The target was RNA polymerase subunit sigma-24 from an unclassified Acidobacteriota bacterium, possibly a single domain of it.

Target sequence: MEFEAIARQYSGMLYRHIHRMVGNREDAQDILQDVLLLIFRKLHTFRGDASMKTWVFRIASNRAIDFIRQSRRRPTEALDEKLATKESPLAFTQRQAEIDALGHALDQLPAEQRQVVILKEIDGLTFREISEITQIPENTAKTRMYTSLRKLRDILADNPDPETPDKQEMQK

Starting minibinder sequence: MKPISEMSPEELAELAVARFDPRLYAEYEKKYEYDGKKAFQDVALLAGELSLYRLARAIRDGTWEDR

A model of the two together, with the target as the first chain:
Amino acid sequence: MEFEAIARQYSGMLYRHIHRMVGNREDAQDILQDVLLLIFRKLHTFRGDASMKTWVFRIASNRAIDFIRQSRRRPTEALDEKLATKESPLAFTQRQAEIDALGHALDQLPAEQRQVVILKEIDGLTFREISEITQIPENTAKTRMYTSLRKLRDILADNPDPETPDKQEMQK
Amino acid sequence: MKPISEMSPEELAELAVARFDPRLYAEYEKKYEYDGKKAFQDVALLAGELSLYRLARAIRDGTWEDR
């Protein structure tokens, strides 16, 4: 398979994964460019022991993890996540508010937990594929997913559910 | 070329599938007077929004299931 075909097929999926890991577009774009270059240089070493999908996600996800770990060692004032919401005139919706709340909750997870949740639910991978990407046992990946979901539920509990009419009952 | 904000969901999905070739990225940006990088990013992220929403609801409702 030629590199251009791989980049065309996977770049969007890889960008989405990286963005959910690192939390901003500029860093995600820079990492994606590095990932595509790594894929280009390593493509001749791909032996088919894993699927092409698993192989490219391993490269992308490892680079995102490395970036997160490096950023923690070099504190930046630029943890200014102004990507909290892009409130457009098309009116935020209850759906968009929920999406934004989950994004912020994901940013609060440890990187390894965030990785499993994103690979499973955003990238649509099976726990077997996640085990191949992360190099942890499949049952460990499952346990990490459930632990992560509990943490996300706690974080989301501090952000009132826009689809629950608690405040409306008080107004009656 | 129409602005990204005016593209239909189908047109946005086509851009995501085409995935601006990095070697052609600067050419598209110059030729069409739009930010091809932002277009690529917007379409890539749009494709995952339903998954994010579904996950958020499953977490709040306690109904998440494997696949």

All structures and effects below were computed, and none was confirmed by experiment.

## Round 1: Val17Pro

Val17Pro, in the binder's first helix, was expected to enhance affinity over the starting design and was carried forward. Valine had grazed target Arg8, and proline only brushed target Gln33. The binder settled differently, however, bringing its Ile4 against target Arg41 and its Phe20 against target Ala7. The benefit probably came from this repositioning.

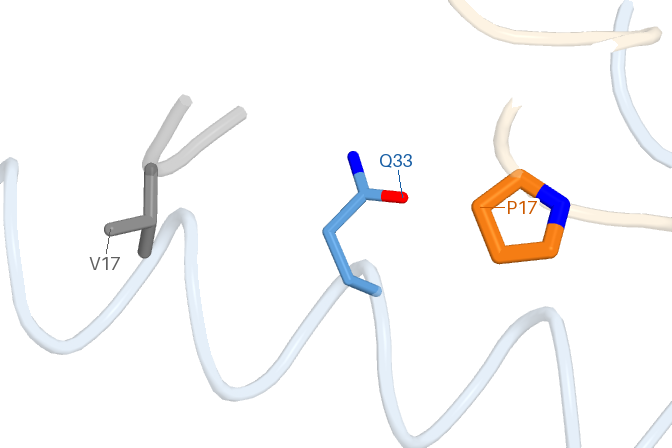
Val17Pro near target Gln33, with the old binder overlaid on the new pose, the old side chain gray, the new one orange and target residues blue. These views use one predicted model apiece and draw its polar contacts as dashes; the text goes by what most predictions agree on, which may be fewer bonds.

## Round 2: Tyr25Arg

Tyr25Arg was expected to reduce affinity and was dropped. The first-helix tyrosine had hydrogen-bonded to target Gln29, whereas arginine found no lasting partner. The binder moved, and its Ile4 and Phe20 lost their newly gained contacts, suggesting that the tyrosine helped hold this helix in place.

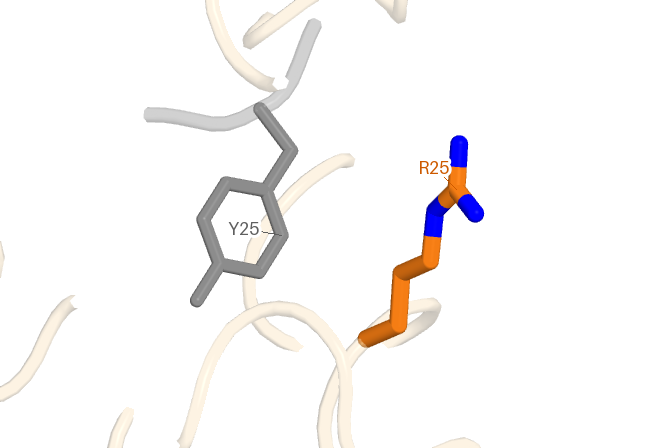
Tyr25Arg, with the old binder overlaid on the new pose and no target residue close enough to show.

## Round 3: Leu12Met

With Leu12Met, affinity was expected to rise, and the variant became the best design so far. Leucine had rested against target Leu37 from the first helix, while the more flexible methionine made no consistent contact. The contacts did not explain the gain.

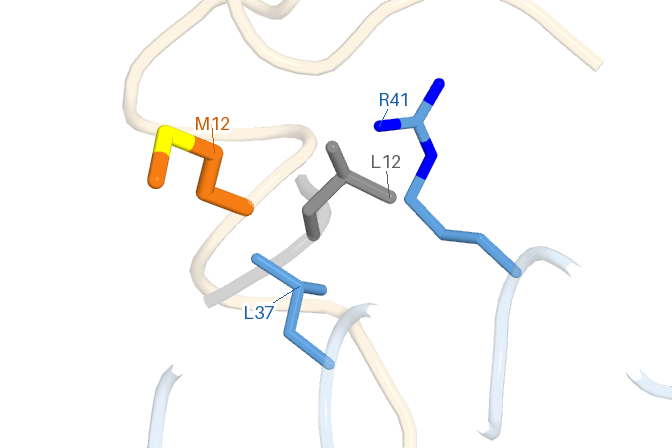
Leu12Met with target Leu37 and Arg41.

## Round 4: Leu46Gln

Leu46Gln, in the second helix, was expected to reduce affinity and was not kept. Neither side chain engaged the target steadily. Elsewhere, binder Phe20 left target Ala7 and Arg8, and binder Arg23 lost a salt bridge to target Glu4. The hydrophobic leucine may have supported the first helix from within the binder.

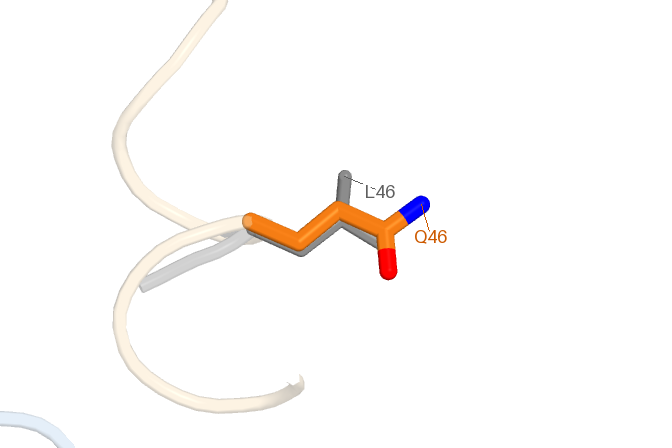
Leu46Gln, with no target residue close enough to show.

## Round 5: Leu15Val/Pro17Tyr/Phe40Gln

A large reduction in affinity was expected from Leu15Val/Pro17Tyr/Phe40Gln, and the set was discarded. In the best design so far, binder Leu15 lay against target Leu37 and Phe40, and binder Pro17 against target Phe3, Leu36 and Phe40. The shorter Val15 lost its hold, and the bulky Tyr17 met target Gly12 and Met13 instead as the binder moved.

In the second helix, the binder's own Phe40 had covered target Ser11, Gly12, Tyr15 and Leu32, contacts that the polar glutamine did not maintain. Binder Ala16 and Phe20 also lost contacts. Disrupted nonpolar packing was the likely cause, but no single mutation could be blamed.

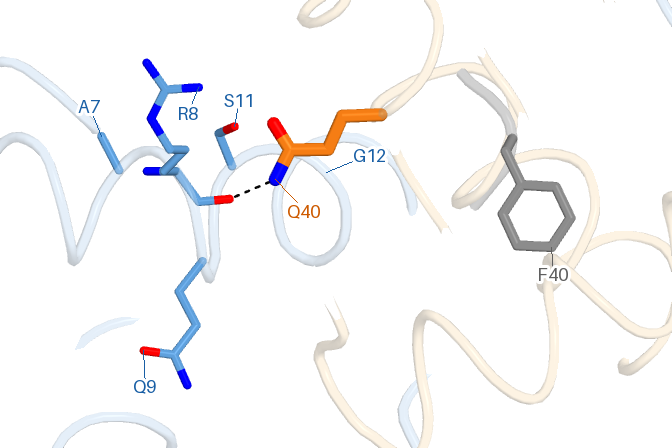
Phe40Gln near target Arg8, Ser11 and Gly12, with the old binder overlaid on the new pose.

## Round 6: Leu50Glu

Leu50Glu was expected to reduce affinity and was set aside. The second-helix leucine had no stable target partner, while glutamate formed a salt bridge with target Arg95. The backbone of binder Ala44 also gained a hydrogen bond to target Arg16. Binder Phe20, however, came away from target Ala7 and Arg8, a loss that may have outweighed the polar additions.

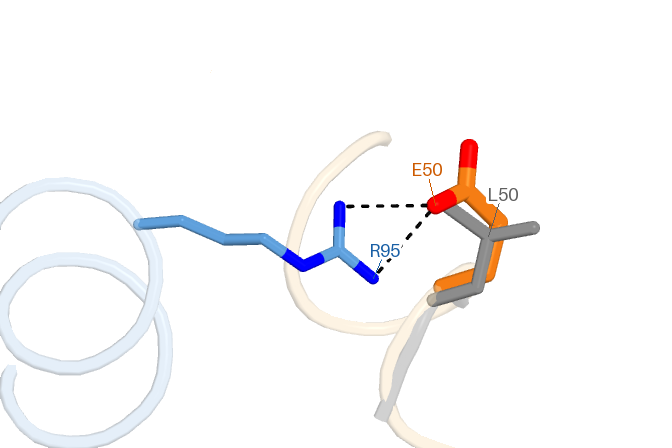
Leu50Glu with target Arg95.

## Round 7: Ile4Val

Affinity was expected to fall with Ile4Val, so isoleucine stayed. From the binder's N-terminal loop, it had reached target Leu37, Leu38 and Arg41, whereas valine met target Phe40 instead. The extra carbon of isoleucine may have suited this largely hydrophobic patch better.

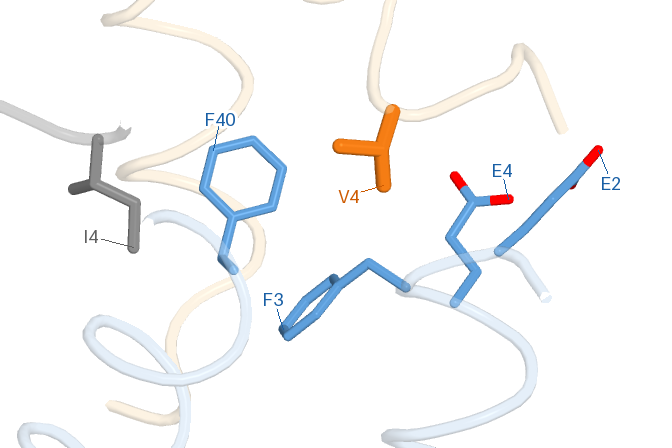
Ile4Val near target Phe3 and Phe40, with the old binder overlaid on the new pose.

## Round 8: Glu10Leu

Glu10Leu was expected to reduce affinity sharply and was rejected. Neither residue at this first-helix position made a persistent target contact. Further along the helix, binder Ala16 left target Phe40, Arg23 lost its salt bridge to target Glu4, and Tyr25 lost its hydrogen bond to target Gln29. The effect appeared indirect, with no clear link to the lost charge.

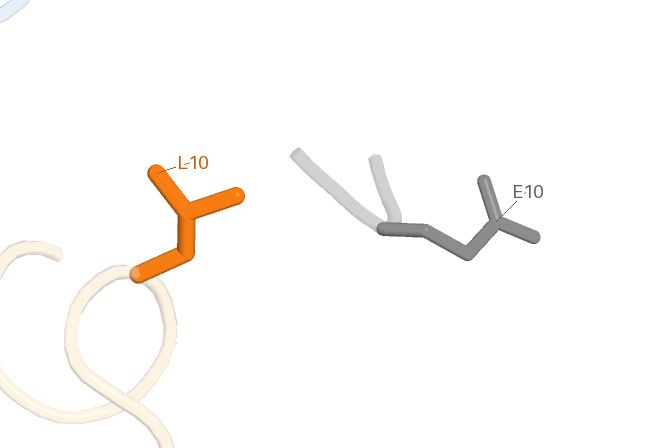
Glu10Leu, with the old binder overlaid on the new pose and no target residue close enough to show.

## Round 9: Gln41Val

For Gln41Val, in the second helix, a much lower affinity was expected, and glutamine was retained. Valine preserved the contact with target Tyr15 but could not reproduce the hydrogen bond to target Gln29. The binder shifted, its Ala16 leaving target Phe40 and its Phe20 leaving target Ala7 and Arg8. The amide probably helped fix the binder's orientation, and valine is also a poorer helix former.

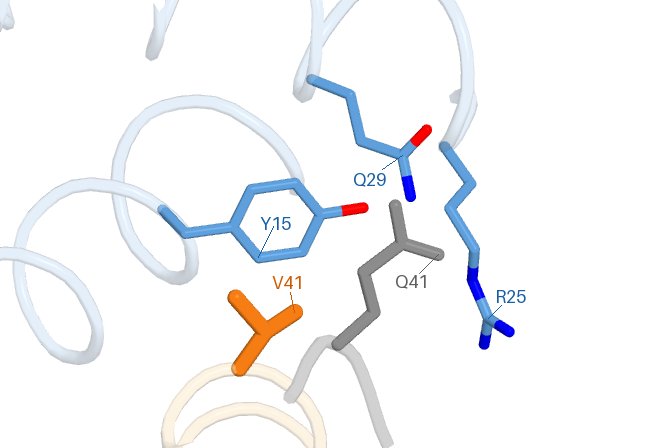
Gln41Val with target Tyr15, Arg25 and Gln29.

## Round 10: Pro17Val/Pro22Ala/Lys30Glu

Pro17Val/Pro22Ala/Lys30Glu was expected to enhance affinity, and all three first-helix mutations were carried forward. The restored valine kept proline's contacts with target Phe3 and Leu36 and exchanged target Phe40 for Leu37, making far fuller contact than it had at the start. Positions 22 and 30 had no regular target partners before or after.

Binder Ala13 gained contacts with target Phe40 and Arg41, and binder Phe20 with target Ser11. Meanwhile, binder Leu45 left target Arg16, and binder Trp64 lost its contact with target Lys120 and its hydrogen bond to target Glu121. Removing prolines may have let the helix sit more closely, but the individual contributions were not separated.

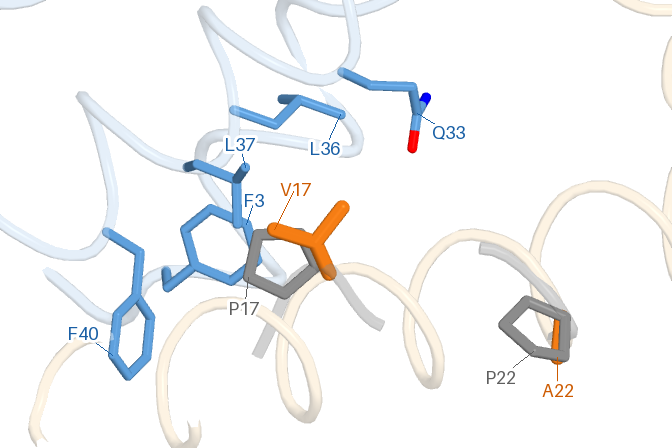
Pro17Val and Pro22Ala with target Phe3, Leu36, Leu37 and Phe40.

## Round 11: Glu27Gln

Glu27Gln was expected to reduce affinity substantially and was dropped. The first-helix glutamate had formed a salt bridge with target Arg8, which the neutral amide did not engage. Binder Arg23 ended up near that same arginine, placing like charges together. Binder Ala13, Ala16 and Val17 lost contacts, and although Ala13 and Gln41 found others, these apparently did not compensate. The negative charge seemed to anchor this part of the helix.

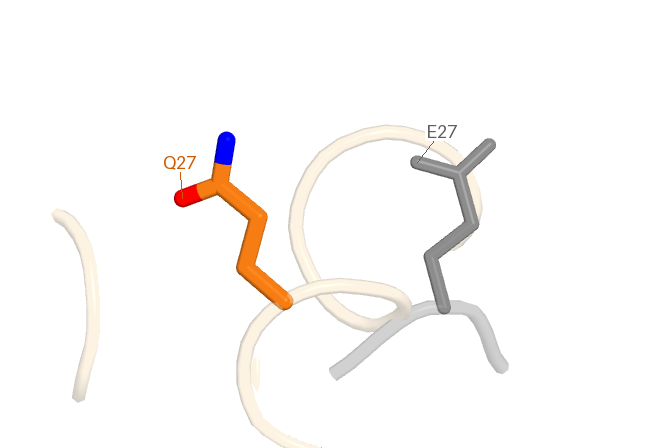
Glu27Gln, with the old binder overlaid on the new pose and no target residue close enough to show.

## Round 12: Leu55Asp

A steep drop in affinity was expected for Leu55Asp, which was rejected. The second-helix leucine had nestled against target Leu102 and Glu121. The variant could not be placed reliably on the target, so its contacts were unknown. Aspartate would plausibly remove hydrophobic packing and put a negative charge beside the target's glutamate.

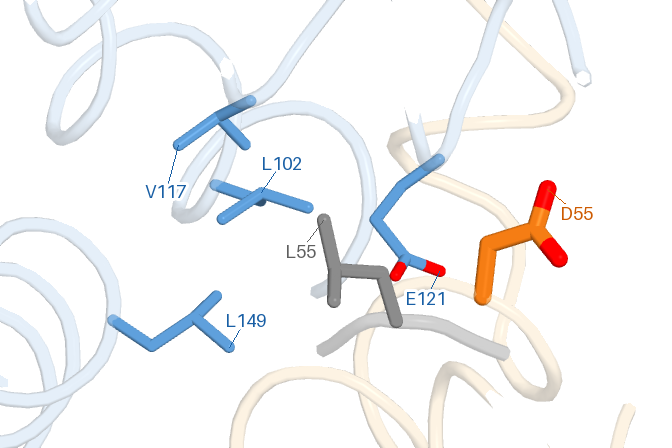
Leu55Asp overlaid on the earlier design's pose, with target Leu102, Val117, Glu121 and Leu149.

## Round 13: Gly48Ala/Leu52Met/Ile59Trp

Gly48Ala/Leu52Met/Ile59Trp, all in the second helix, was expected to reduce affinity greatly and was not adopted. Binder Gly48 had skimmed target Arg16 and Arg20, while Leu52 sat among target Arg20, Ile99, Leu102 and Ile122. Binder Ile59 had fitted against target Leu149, Leu152, Arg153 and Leu156. No trustworthy arrangement emerged for the variant. Longer or bulkier side chains may have crowded this face, though the responsible mutation could not be identified.

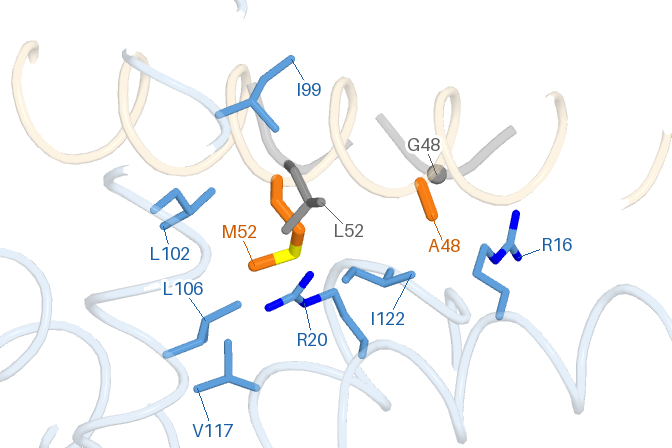
Leu52Met and Gly48Ala with target Arg16, Arg20, Ile99, Leu102 and Ile122.

## Round 14: Leu55His

With Leu55His, affinity was expected to be far lower, and leucine remained. The binder's placement again became too uncertain to show what replaced the contacts with target Leu102 and Glu121. Histidine carries no negative charge, so repulsion could not explain both substitutions here. A need for an aliphatic side chain beside target Leu102 fitted both.

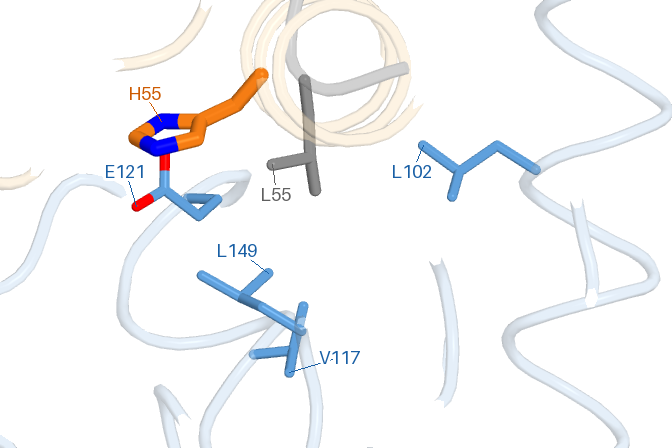
Leu55His overlaid on the earlier design's pose, with target Leu102, Val117, Glu121 and Leu149.

## Round 15: Arg23His

Arg23His was expected to leave affinity essentially unchanged and was not carried forward. The first-helix arginine had formed a salt bridge with target Glu4, while histidine made only glancing contact with target Glu4 and Arg8. Binder Phe20 also lost touch with target Glu4. The salt bridge therefore appeared dispensable.

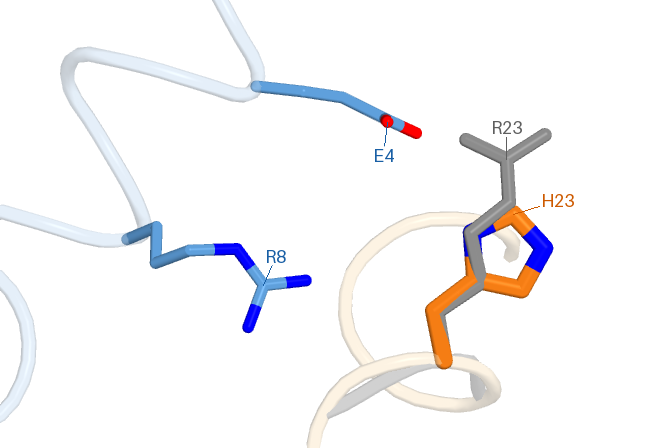
Arg23His with target Glu4 and Arg8.

## Round 16: Arg23Lys

Arg23Lys was expected to reduce affinity markedly and was discarded. Lysine kept the positive charge but made no sustained target contact, and binder Phe20 again left target Glu4. Because histidine had given up the same interactions without a predicted cost, those losses did not explain the result. Charge alone was evidently a poor guide here.

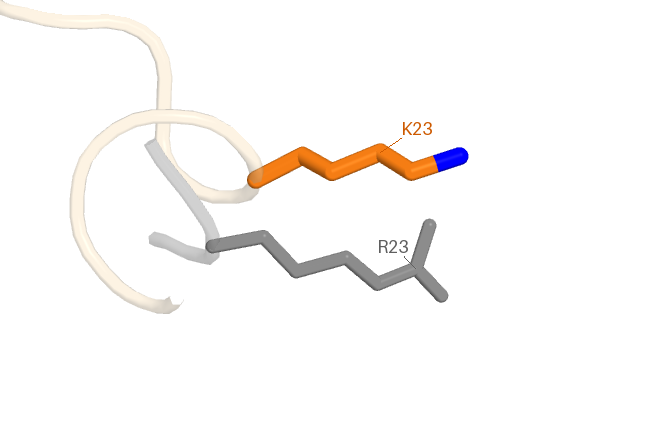
Arg23Lys, with the old binder overlaid on the new pose and no target residue close enough to show.

## Round 17: Val17Gly/Phe20Met/Ile59Gly

Much weaker affinity was expected from Val17Gly/Phe20Met/Ile59Gly, and none of the three was kept. The glycines gave up the hydrophobic contacts of binder Val17 and Ile59. Binder Phe20 had spanned target Glu4, Ala7, Arg8, Ser11 and Leu36, of which methionine retained only Ala7.

Binder Trp64 moved against target Leu152 and Arg153, partly occupying the surface vacated by Ile59, but binder Ala13 and Leu52 lost contacts. Reduced packing and glycine's tendency to destabilize helices could both have contributed, and the mutations' effects could not be told apart.

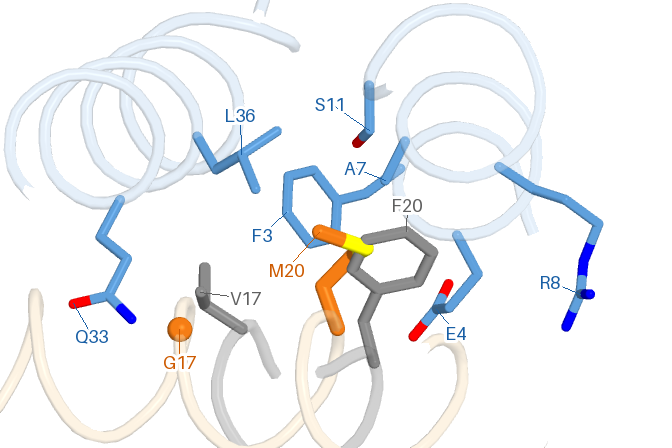
Phe20Met and Val17Gly with target Phe3, Glu4, Ala7, Arg8, Ser11 and Leu36.

## Round 18: Glu27Asp

Little change in affinity was expected from Glu27Asp, and glutamate was kept. The shorter aspartate still formed the salt bridge with target Arg8. Together with Glu27Gln, this suggested that charge mattered more than length at this position.

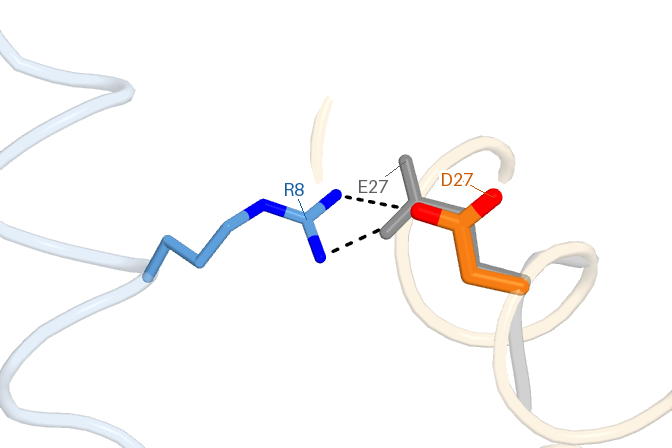
Glu27Asp with target Arg8.

## Round 19: Ile59Val

Ile59Val was expected to have no appreciable effect on affinity and was not adopted. Valine no longer reached target Leu149 but stayed against Leu152, Arg153 and Leu156. Binder Leu45 regained target Arg16, while binder Arg57 lost some contact with target Glu163. A slightly smaller branched side chain apparently preserved enough of the packing.

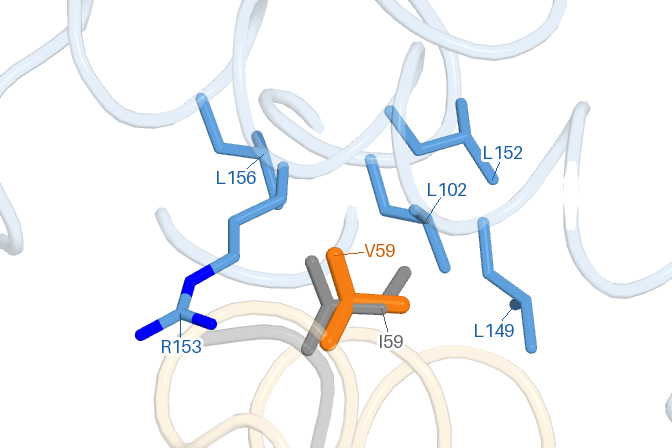
Ile59Val with target Leu149, Leu152, Arg153 and Leu156.

## Final design and the target's preferences

The best design overall came from round 10. It differed from the start by Leu12Met/Pro22Ala/Lys30Glu, position 17 having returned to valine. Its interface was modelled with confidence, with Met12 now against target Phe40, and its affinity was expected to be much higher than the starting design's.

Final sequence: MKPISEMSPEEMAELAVARFDARLYAEYEEKYEYDGKKAFQDVALLAGELSLYRLARAIRDGTWEDR

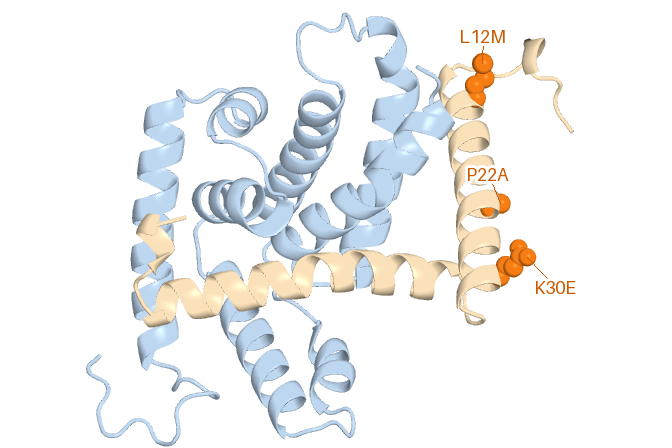
The final complex, with the target pale blue, the binder pale orange and side chains that differ from the start as orange spheres.

The predictions favored a first helix lying closely along the target, with small Ala13 and Ala16 against target Phe40, aliphatic Val17 against target Phe3, Leu36 and Leu37, and aromatic Phe20 across target Ala7 and Arg8. They also favored an acidic residue at binder position 27 facing target Arg8, and hydrogen bonds from binder Tyr25 and Gln41 to target Gln29.

On the second helix, they favored leucine at position 55 beside target Leu102, and isoleucine or valine at 59 against target Leu152 and Leu156. Binder Phe40 against target Tyr15 and Leu52 among target Ile99, Leu102 and Ile122 supplied further hydrophobic packing, though neither was changed alone. Binder Arg57 and Arg60, never varied, paired with the acidic surface around target Glu98.

The predictions argued against polar residues at binder position 55, loss of the charge at 27, valine at 4 or 41, lysine at 23, and combinations that stripped or crowded the hydrophobic contacts. They also favored retaining binder Glu10, Leu46 and Leu50, whose replacement disturbed the first helix's contacts even though none of them steadily touched the target.